User: I have a nanobody designed against a GFA family protein from Cellvibrionales.

Target: MTIRKGGCLCGQVKYFFHADKVDAVSCYCRDCQRATGSPLTTVVAVSADHLNVEGPTNTYSNKSASDRNVTRHFCPNCGSQLFTEAEMVPGVKFVKCSTLDHPSEAVTSANFWLSSAARWAPIDEKIACFDENPDG

Starting nanobody: QVQLVESGGGLVQPRGSLRLSCAASGFTKSIYLMSWYRQAPGKEREMVSTISRNGGNINYSDSVKGRFTISRDNAKNTVYLHMNSLKPEDTAVYYCNALPPANAPWGQGTQVTVSS

Folding the sequences together gives this model.
Amino acid sequence: MTIRKGGCLCGQVKYFFHADKVDAVSCYCRDCQRATGSPLTTVVAVSADHLNVEGPTNTYSNKSASDRNVTRHFCPNCGSQLFTEAEMVPGVKFVKCSTLDHPSEAVTSANFWLSSAARWAPIDEKIACFDENPDG
Amino acid sequence: QVQLVESGGGLVQPRGSLRLSCAASGFTKSIYLMSWYRQAPGKEREMVSTISRNGGNINYSDSVKGRFTISRDNAKNTVYLHMNSLKPEDTAVYYCNALPPANAPWGQGTQVTVSS
Repeated sequence: MTIRKGGCLCGQVKYFFHADKVDAVSCYCRDCQRATGSPLTTVVAVSADHLNVEGPTNTYSNKSASDRNVTRHFCPNCGSQLFTEAEMVPGVKFVKCSTLDHPSEAVTSANFWLSSAARWAPIDEKIACFDENPDG
Repeated sequence: QVQLVESGGGLVQPRGSLRLSCAASGFTKSIYLMSWYRQAPGKEREMVSTISRNGGNINYSDSVKGRFTISRDNAKNTVYLHMNSLKPEDTAVYYCNALPPANAPWGQGTQVTVSS
């Protein structure tokens, strides 16, 4: 198992987990855009018990379209968003791959919420694409 | 409507084995994360195992690590849980979960009972 490390912009928050591969997914939903200030966010699912976090984080919670809580964890000093928890998938944390020390190790396997993507957003059409609704 | 159907539960002796299946239907595209959860009477539903779309990120709770194996068949949108060395503590209703979509309801689950 390879150790994967990351942290916030200012260096006050650091994390690590073990994974042989960083099998990730990208989300283009409006909440992800607003939360990150980016056209998309790319995340990898990690067991909550196996994500080791050092340093102070603050949280922001809101309800998704399904009326379930999503809690985003960020550095209070620099604002970097590091990982997300979703009520619908308890026991899992979604780590923001752009905060990894080696973000190119992430391999995205799907794009989600493409119907919400900005017209200028970069989209890798070689991978699976998913709209919010099944008919897309 | 998306739907998750668990099967394969039953009554088994300690140190026995079971294979659970969960078929996801109503999805038009691939699922990123498929997961197994369990709920014993009077307890909260807890994560057992997760598997990412390409199988590159597999997670187990500490209580099942080394005994349970998760796998998936993307062509069938089906996740499996191979349970070995079963203990009475593994007695629970087992549920699967799939992300996305966020509005996939929990299924009925499948009962696993490990007799003493």

How does it sit?

Expert: The structures and all changes in binding described here are computed, not measured. Numbering runs sequentially along each chain, with no antibody scheme.

In CDR1, Y32 hydrogen-bonds to the target backbone at D23 and A45, while L33 rests on target A45, V92 and F94. CDR2 gathers around target D23 and reaches S47. CDR3 covers target M88, V89, F94 and F112, and framework residues Y37 and D62 meet target P90 and H50, respectively. This design is the current lead until a mutant scores above it.

User: What does Y32L do?

Expert: Besides its two backbone bonds, the tyrosine lies against target A24, V25, A45 and F112. The modelled interface deteriorates sharply, and no reliable pose emerges. Leucine has neither the ring nor the hydroxyl, so this site probably needs more than a hydrophobic filler.

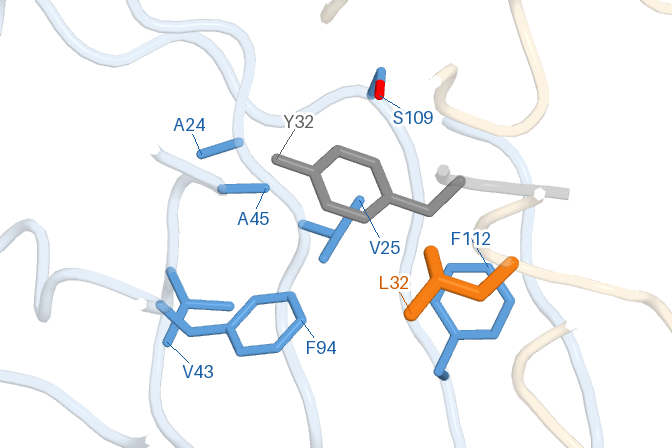
Y32L near target V25, A45 and F112, with the old side chain gray, the new one orange and target residues blue. In every panel, a dashed line is a polar contact in that particular model; some don't hold up in repeat predictions, and the text doesn't count them.

User: And R53K, N57D and A102S together?

Expert: R53 in CDR2 and A102 in CDR3 only graze the target, whereas N57 bonds to its backbone at K21 and D23. The mutant scores below the current lead. D57 makes neither bond, and binder L33 slips off target F94. Aspartate cannot donate hydrogen bonds as asparagine does and may repel target D23, though the other mutations could contribute.

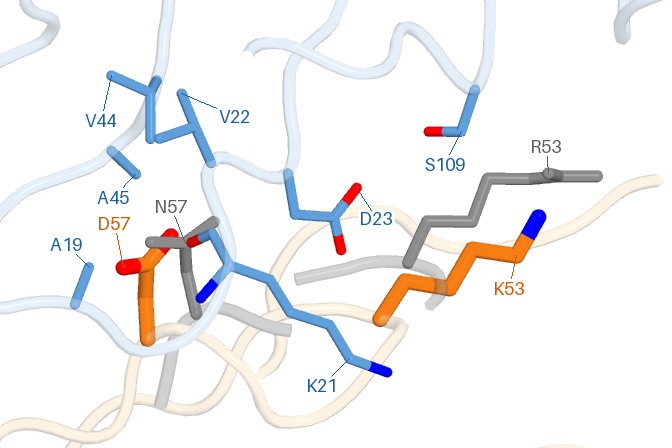
N57D and R53K near target K21, D23 and S109.

User: What about Y32V with N57Y?

Expert: Both original residues bond to the target backbone around D23. This pair scores far below the current lead, with no dependable pose. Valine is probably too short to do Y32's job, but its effect cannot be separated from the added bulk at 57.

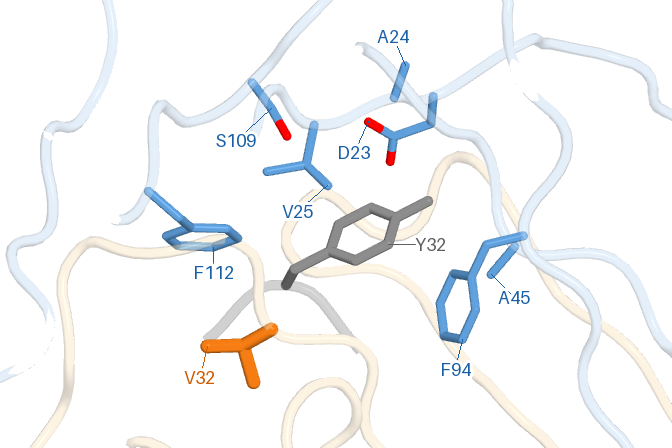
Y32V overlaid on the earlier pose, near target D23, V25 and A45.

User: How do F27Y and N59D fare?

Expert: F27 in CDR1 has no lasting contact, and N59 in CDR2 bonds to the backbone of target S47. The modelled interface improves, making this mutant the current lead. Y27 reaches target P134, while D59 keeps the S47 bond and adds one to target H50. A carboxylate is a natural partner for histidine, though either mutation could explain the gain.

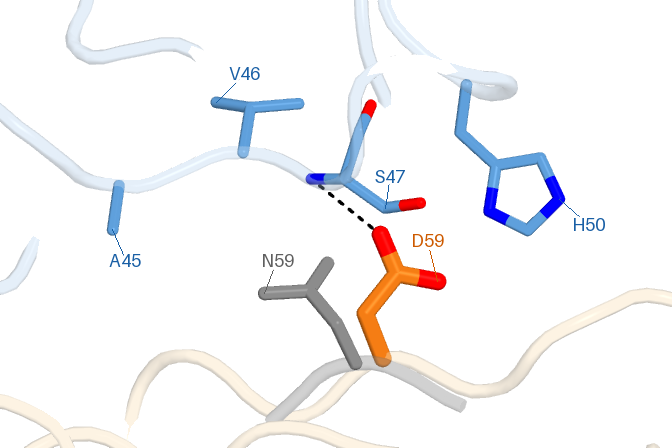
N59D beside target S47 and H50.

User: What happens with L99F?

Expert: L99, in CDR3, rests on target V89 and F94. Phenylalanine scores above the current lead and is carried forward. It touches the same residues, so the contacts alone don't explain the gain, but a broad ring may cover this hydrophobic patch more fully.

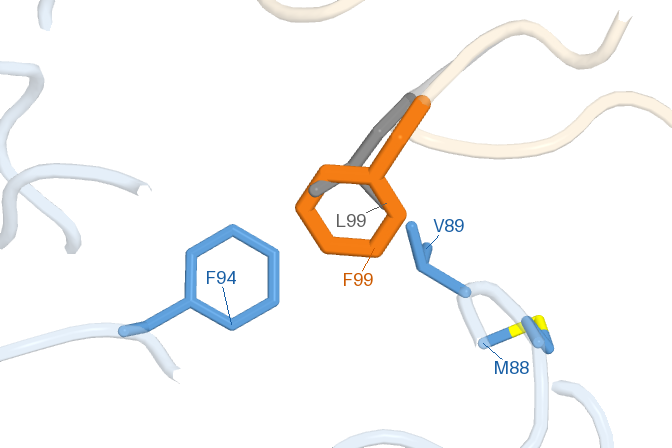
L99F beside target M88, V89 and F94.

User: Suppose we combine Y32K, G56T and N57D.

Expert: Y32 and N57 bond to the target backbone, and G56 in CDR2 skims target K21 and D23. The modelled interface deteriorates severely, leaving no trustworthy pose. Lysine would bring charge to a largely nonpolar site, threonine could strain the loop, and aspartate would face target D23. Any of these might be responsible.

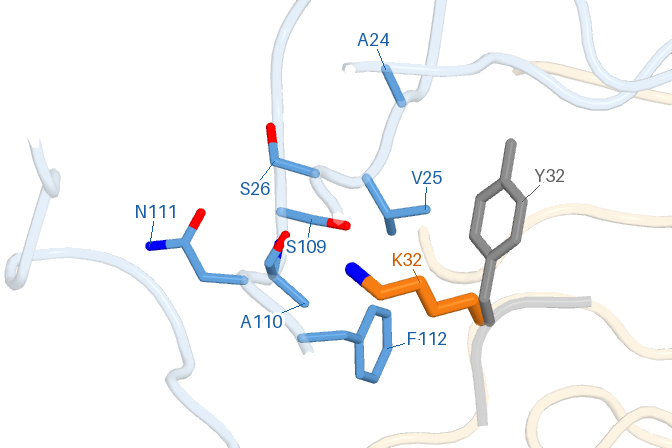
Y32K overlaid on the earlier pose, near target A24, V25 and F112.

User: And L33V, R53S and N57D?

Expert: L33 sits on target A45 and V92, R53 is peripheral, and N57 bonds to target K21 and D23. The result scores far below the current lead, and its placement is uncertain. A shorter residue at 33 may leave a gap, compounding the likely loss of N57's bonds.

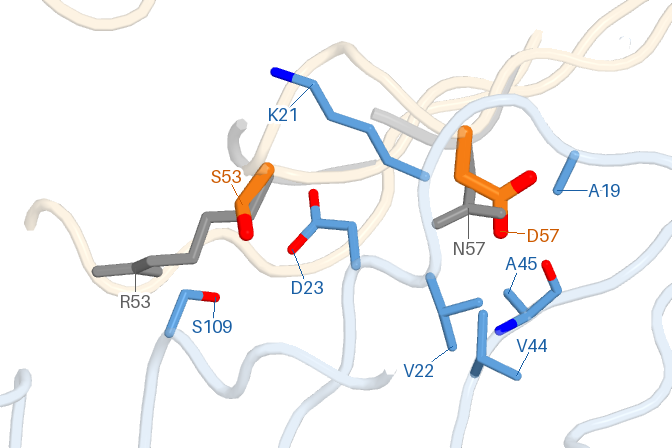
N57D and R53S overlaid on the earlier pose, near target K21, D23 and S109.

User: What of S52T, R53E and N54Q, all in CDR2?

Expert: S52 and N54 hydrogen-bond to target D23, while R53 brushes several target residues, including S109. Here the modelled interface improves, and all three join the current lead. T52 keeps the D23 bond, and the longer Q54 reaches target S109 and the V107 backbone, with E53 hardly involved. Binder G56 gains a backbone bond to target D20 as N57 loses its bond to K21. The loop may be better seated, but no single mutation can take the credit.

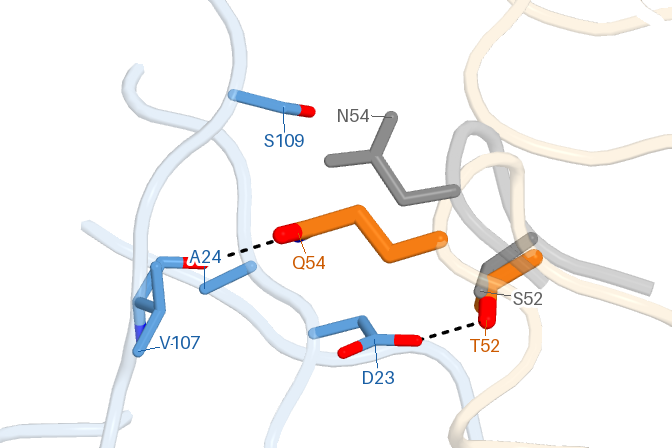
N54Q and S52T near target D23, V107 and S109.

User: How about Y32I, N97G and F99Y?

Expert: Y32 lies along target D23, A24, V25 and A45. In CDR3, N97 bonds to the backbone of target M88, and F99 covers M88, V89 and F94. The mutant scores far below the current lead. I32 retains only target V25, G97 has no stable contact, and Y99 keeps V89 and F94. Lost backbone bonds are a plausible cause.

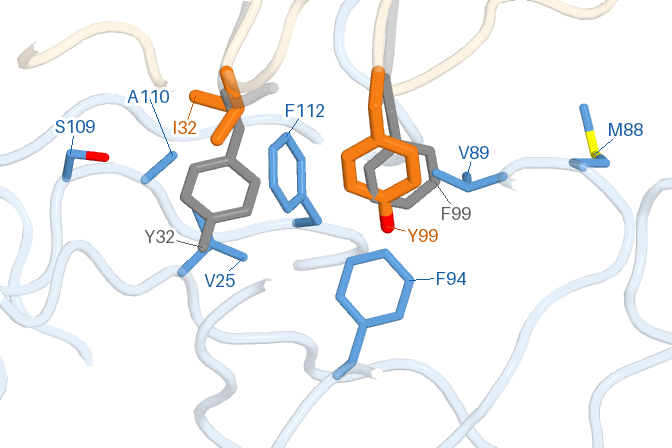
Y32I and F99Y near target V25, V89 and F94.

User: And Y27N, Y32K and F99Y?

Expert: Y27 leans on target P134, Y32 bonds to the target backbone, and F99 covers the patch around target V89. The modelled interface deteriorates greatly. N27 nearly leaves P134, and K32 touches target V25 and F112 without either backbone bond. Given Y32L, position 32 is the likeliest cause, so this says little about tyrosine at 99.

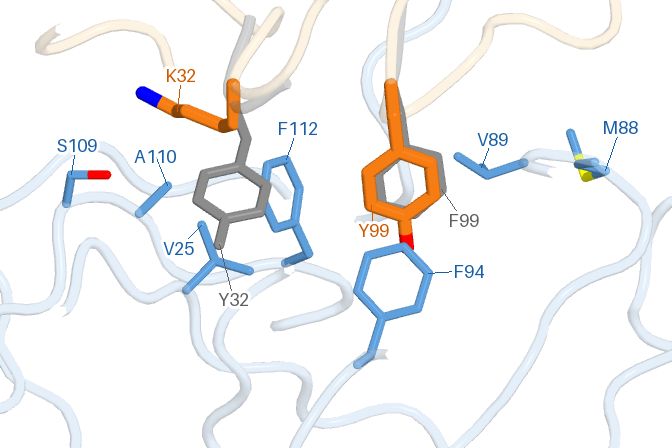
Y32K and F99Y near target V25, F94 and F112.

User: What do A102S and N103S do in CDR3?

Expert: A102 grazes target M88, N133 and D135, and N103 has no consistent partner. The mutant scores about level with the current lead and is not kept. S103 forms hydrogen bonds to target D135, but near the target's chain end these may be little better than bonds to water.

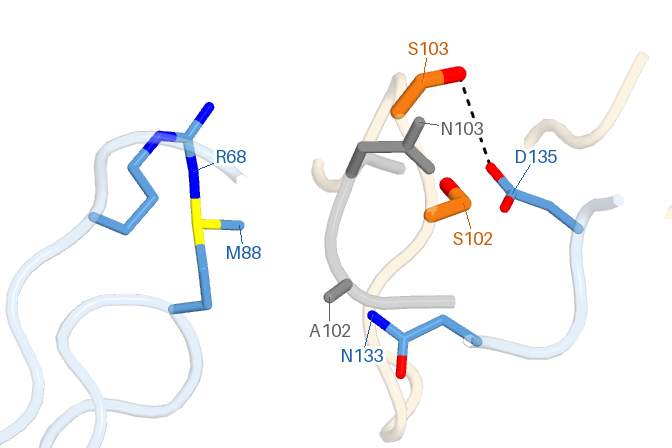
A102S and N103S near target M88, N133 and D135.

User: And P100V?

Expert: This CDR3 proline rests on target F112 and P134. The modelled interface is essentially unchanged, so proline stays. V100 makes no steady contact and binder N97 loses its M88 bond, but binder F99 and P101 pick up target F112, and P101 also meets F130. The neighbours appear to compensate.

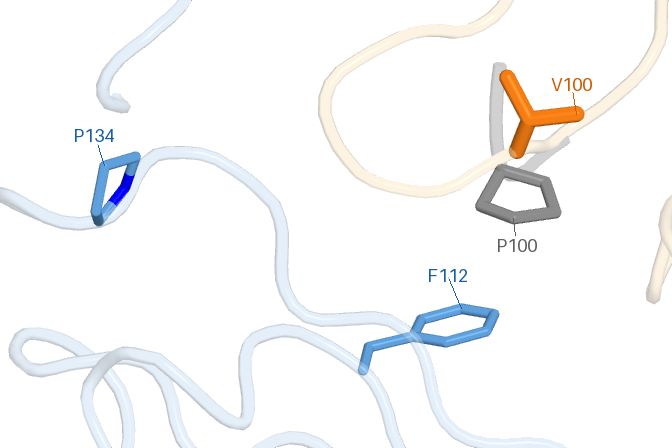
P100V near target F112 and P134.

User: What about L33F, N97K and A104Y?

Expert: L33 touches target A45 and V92, N97 bonds to target M88, and A104 in CDR3 has no regular contact. Together they score far below the current lead. F33 adds target V89 and F94, K97 loses the bond, and Y104 finds no partner. The lost bond or crowding at 33 may outweigh the extra contacts.

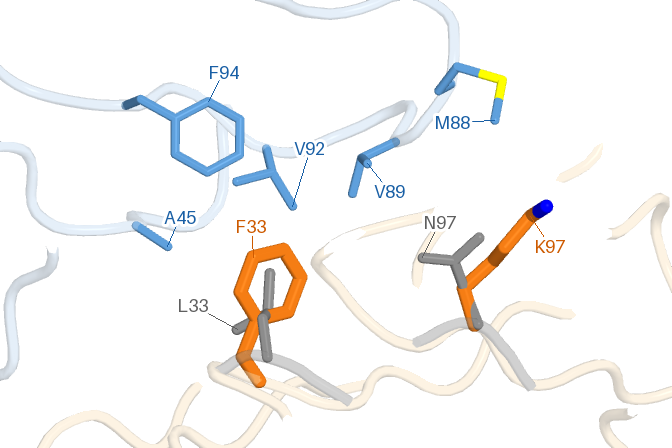
L33F and N97K near target A45, M88, V92 and F94.

User: How does Y32W with L33W do?

Expert: Both original residues meet target A45, Y32 through a hydrogen bond. The modelled interface deteriorates markedly. W32 still lies on target D23, A24 and V25 but makes neither backbone bond, and W33 touches target V89 and V92. Both lose A45, suggesting that two large rings cannot settle here.

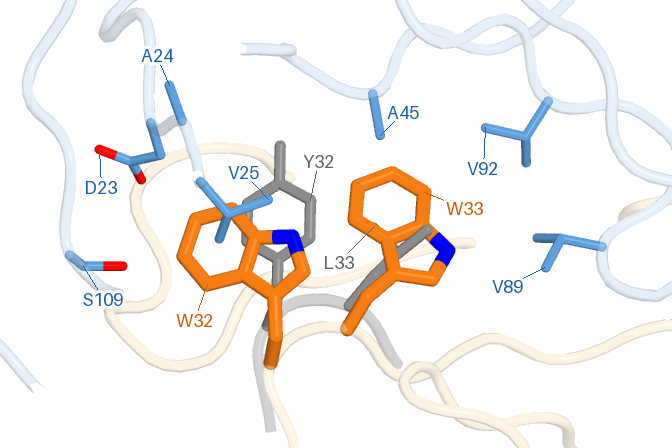
Y32W and L33W near target D23, V25, A45 and V92.

User: And L33E alone?

Expert: The leucine sits against target A45 and V92. Glutamate scores far below the current lead, with no convincing pose. Burying a charge among nonpolar side chains is costly, which probably explains it.

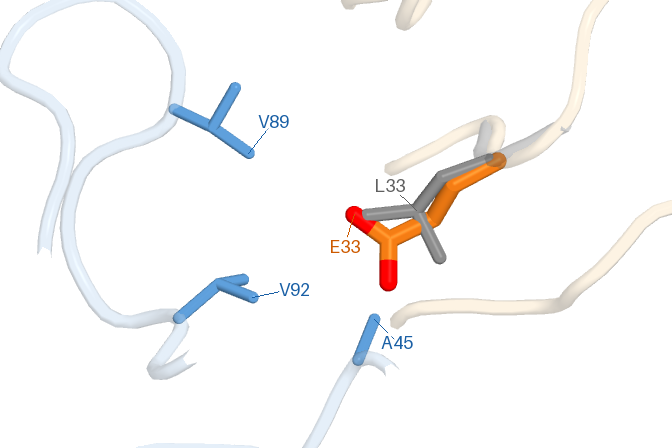
L33E overlaid on the earlier pose, near target A45, V89 and V92.

User: What happens with Y32H and L33F?

Expert: Y32 bridges the target backbone at D23 and A45, with L33 alongside on A45 and V92. The modelled interface deteriorates steeply. H32 touches target V25 and bonds to S109 instead, while F33 trades target V92 for V89 and F94. Histidine seems too short to replace tyrosine's bonds, though F33 may share the blame.

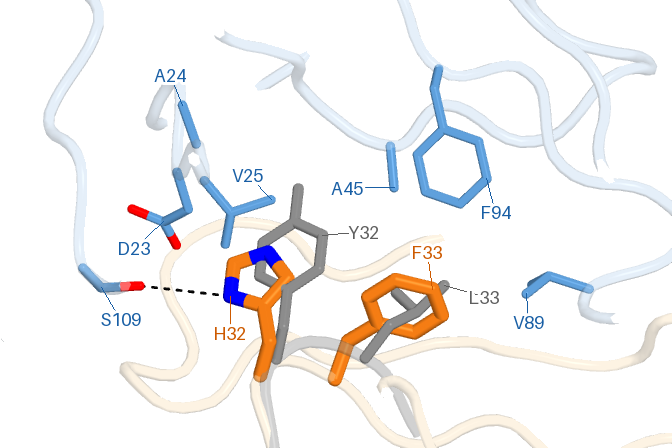
Y32H and L33F near target V25, A45, F94 and S109.

User: And Y27W with A102F?

Expert: Y27 rests on target P134, and A102 only skims target M88, N133 and D135. This mutant scores above the current lead and replaces it. W27 lies on target F130, and F102 settles against target M88, F112 and N133. Binder F99 also gains F112, while P100 exchanges P134 for F130. The larger rings probably bury more hydrophobic surface, though their separate shares are unknown.

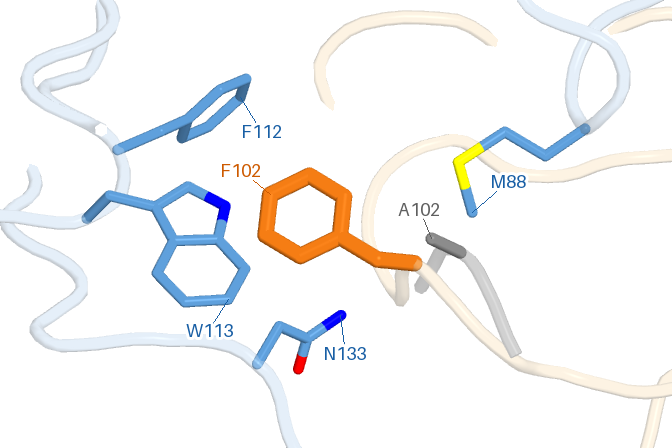
A102F near target M88, F112, W113 and N133.

User: What about Q54N, D59N and F99L?

Expert: Q54 touches target D23, D59 bonds to target S47 and H50, and F99 spans target M88, V89, F94 and F112. With these three returned to their starting identities, the modelled interface deteriorates. N54 scarcely reaches D23, N59 loses both bonds, and L99 keeps only F94. That fits the earlier gain from L99F, although all three may matter.

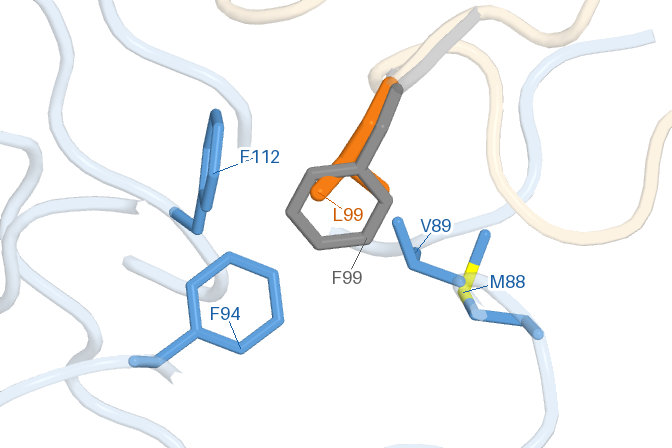
F99L near target M88, V89, F94 and F112.

User: Which design comes out best overall?

Expert: The one that gained Y27W and A102F. Relative to the start, it carries F27W, S52T, R53E, N54Q, N59D, L99F and A102F. It scores far above the starting design with a confidently modelled interface, though whether it really binds is unknown.

Its sequence: QVQLVESGGGLVQPRGSLRLSCAASGWTKSIYLMSWYRQAPGKEREMVSTITEQGGNIDYSDSVKGRFTISRDNAKNTVYLHMNSLKPEDTAVYYCNAFPPFNAPWGQGTQVTVSS

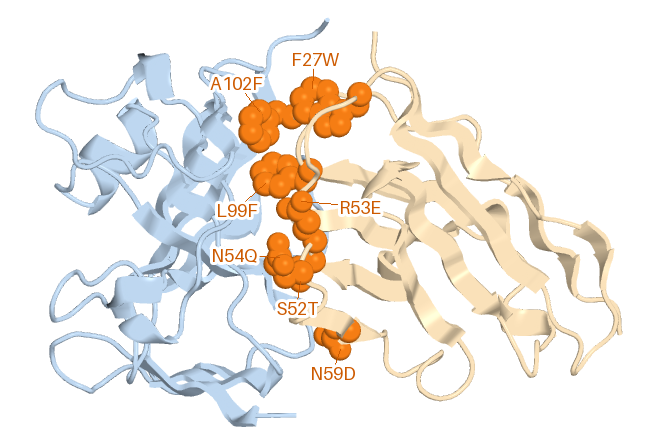
The whole final complex, with the target pale blue, the binder pale orange and side chains that differ from the start as orange spheres.

User: So what does this target want from a binder?

Expert: The predictions favor tyrosine at binder position 32, bonding to the target backbone at D23 and A45, with leucine at 33 against target A45 and V92. Every mutant altering either scores far lower, although only Y32L and L33E isolate the effect.

They also favor aromatic side chains over the target's hydrophobic surface: phenylalanine at binder 99 on V89 and F94 and, with evidence only as a pair, phenylalanine at 102 on M88 and F112 and tryptophan at 27 on F130. CDR2 does best with neutral polar residues around target D23, namely T52, Q54 and N57, and with aspartate at 59 facing target H50. Binder position 100 tolerates valine, and extra bonds to target D135 bring no evident predicted gain.

The things to avoid are replacing binder Y32, putting charge at 33 and, less certainly, resizing 33, replacing N97 or placing an acid at 57 beside target D23.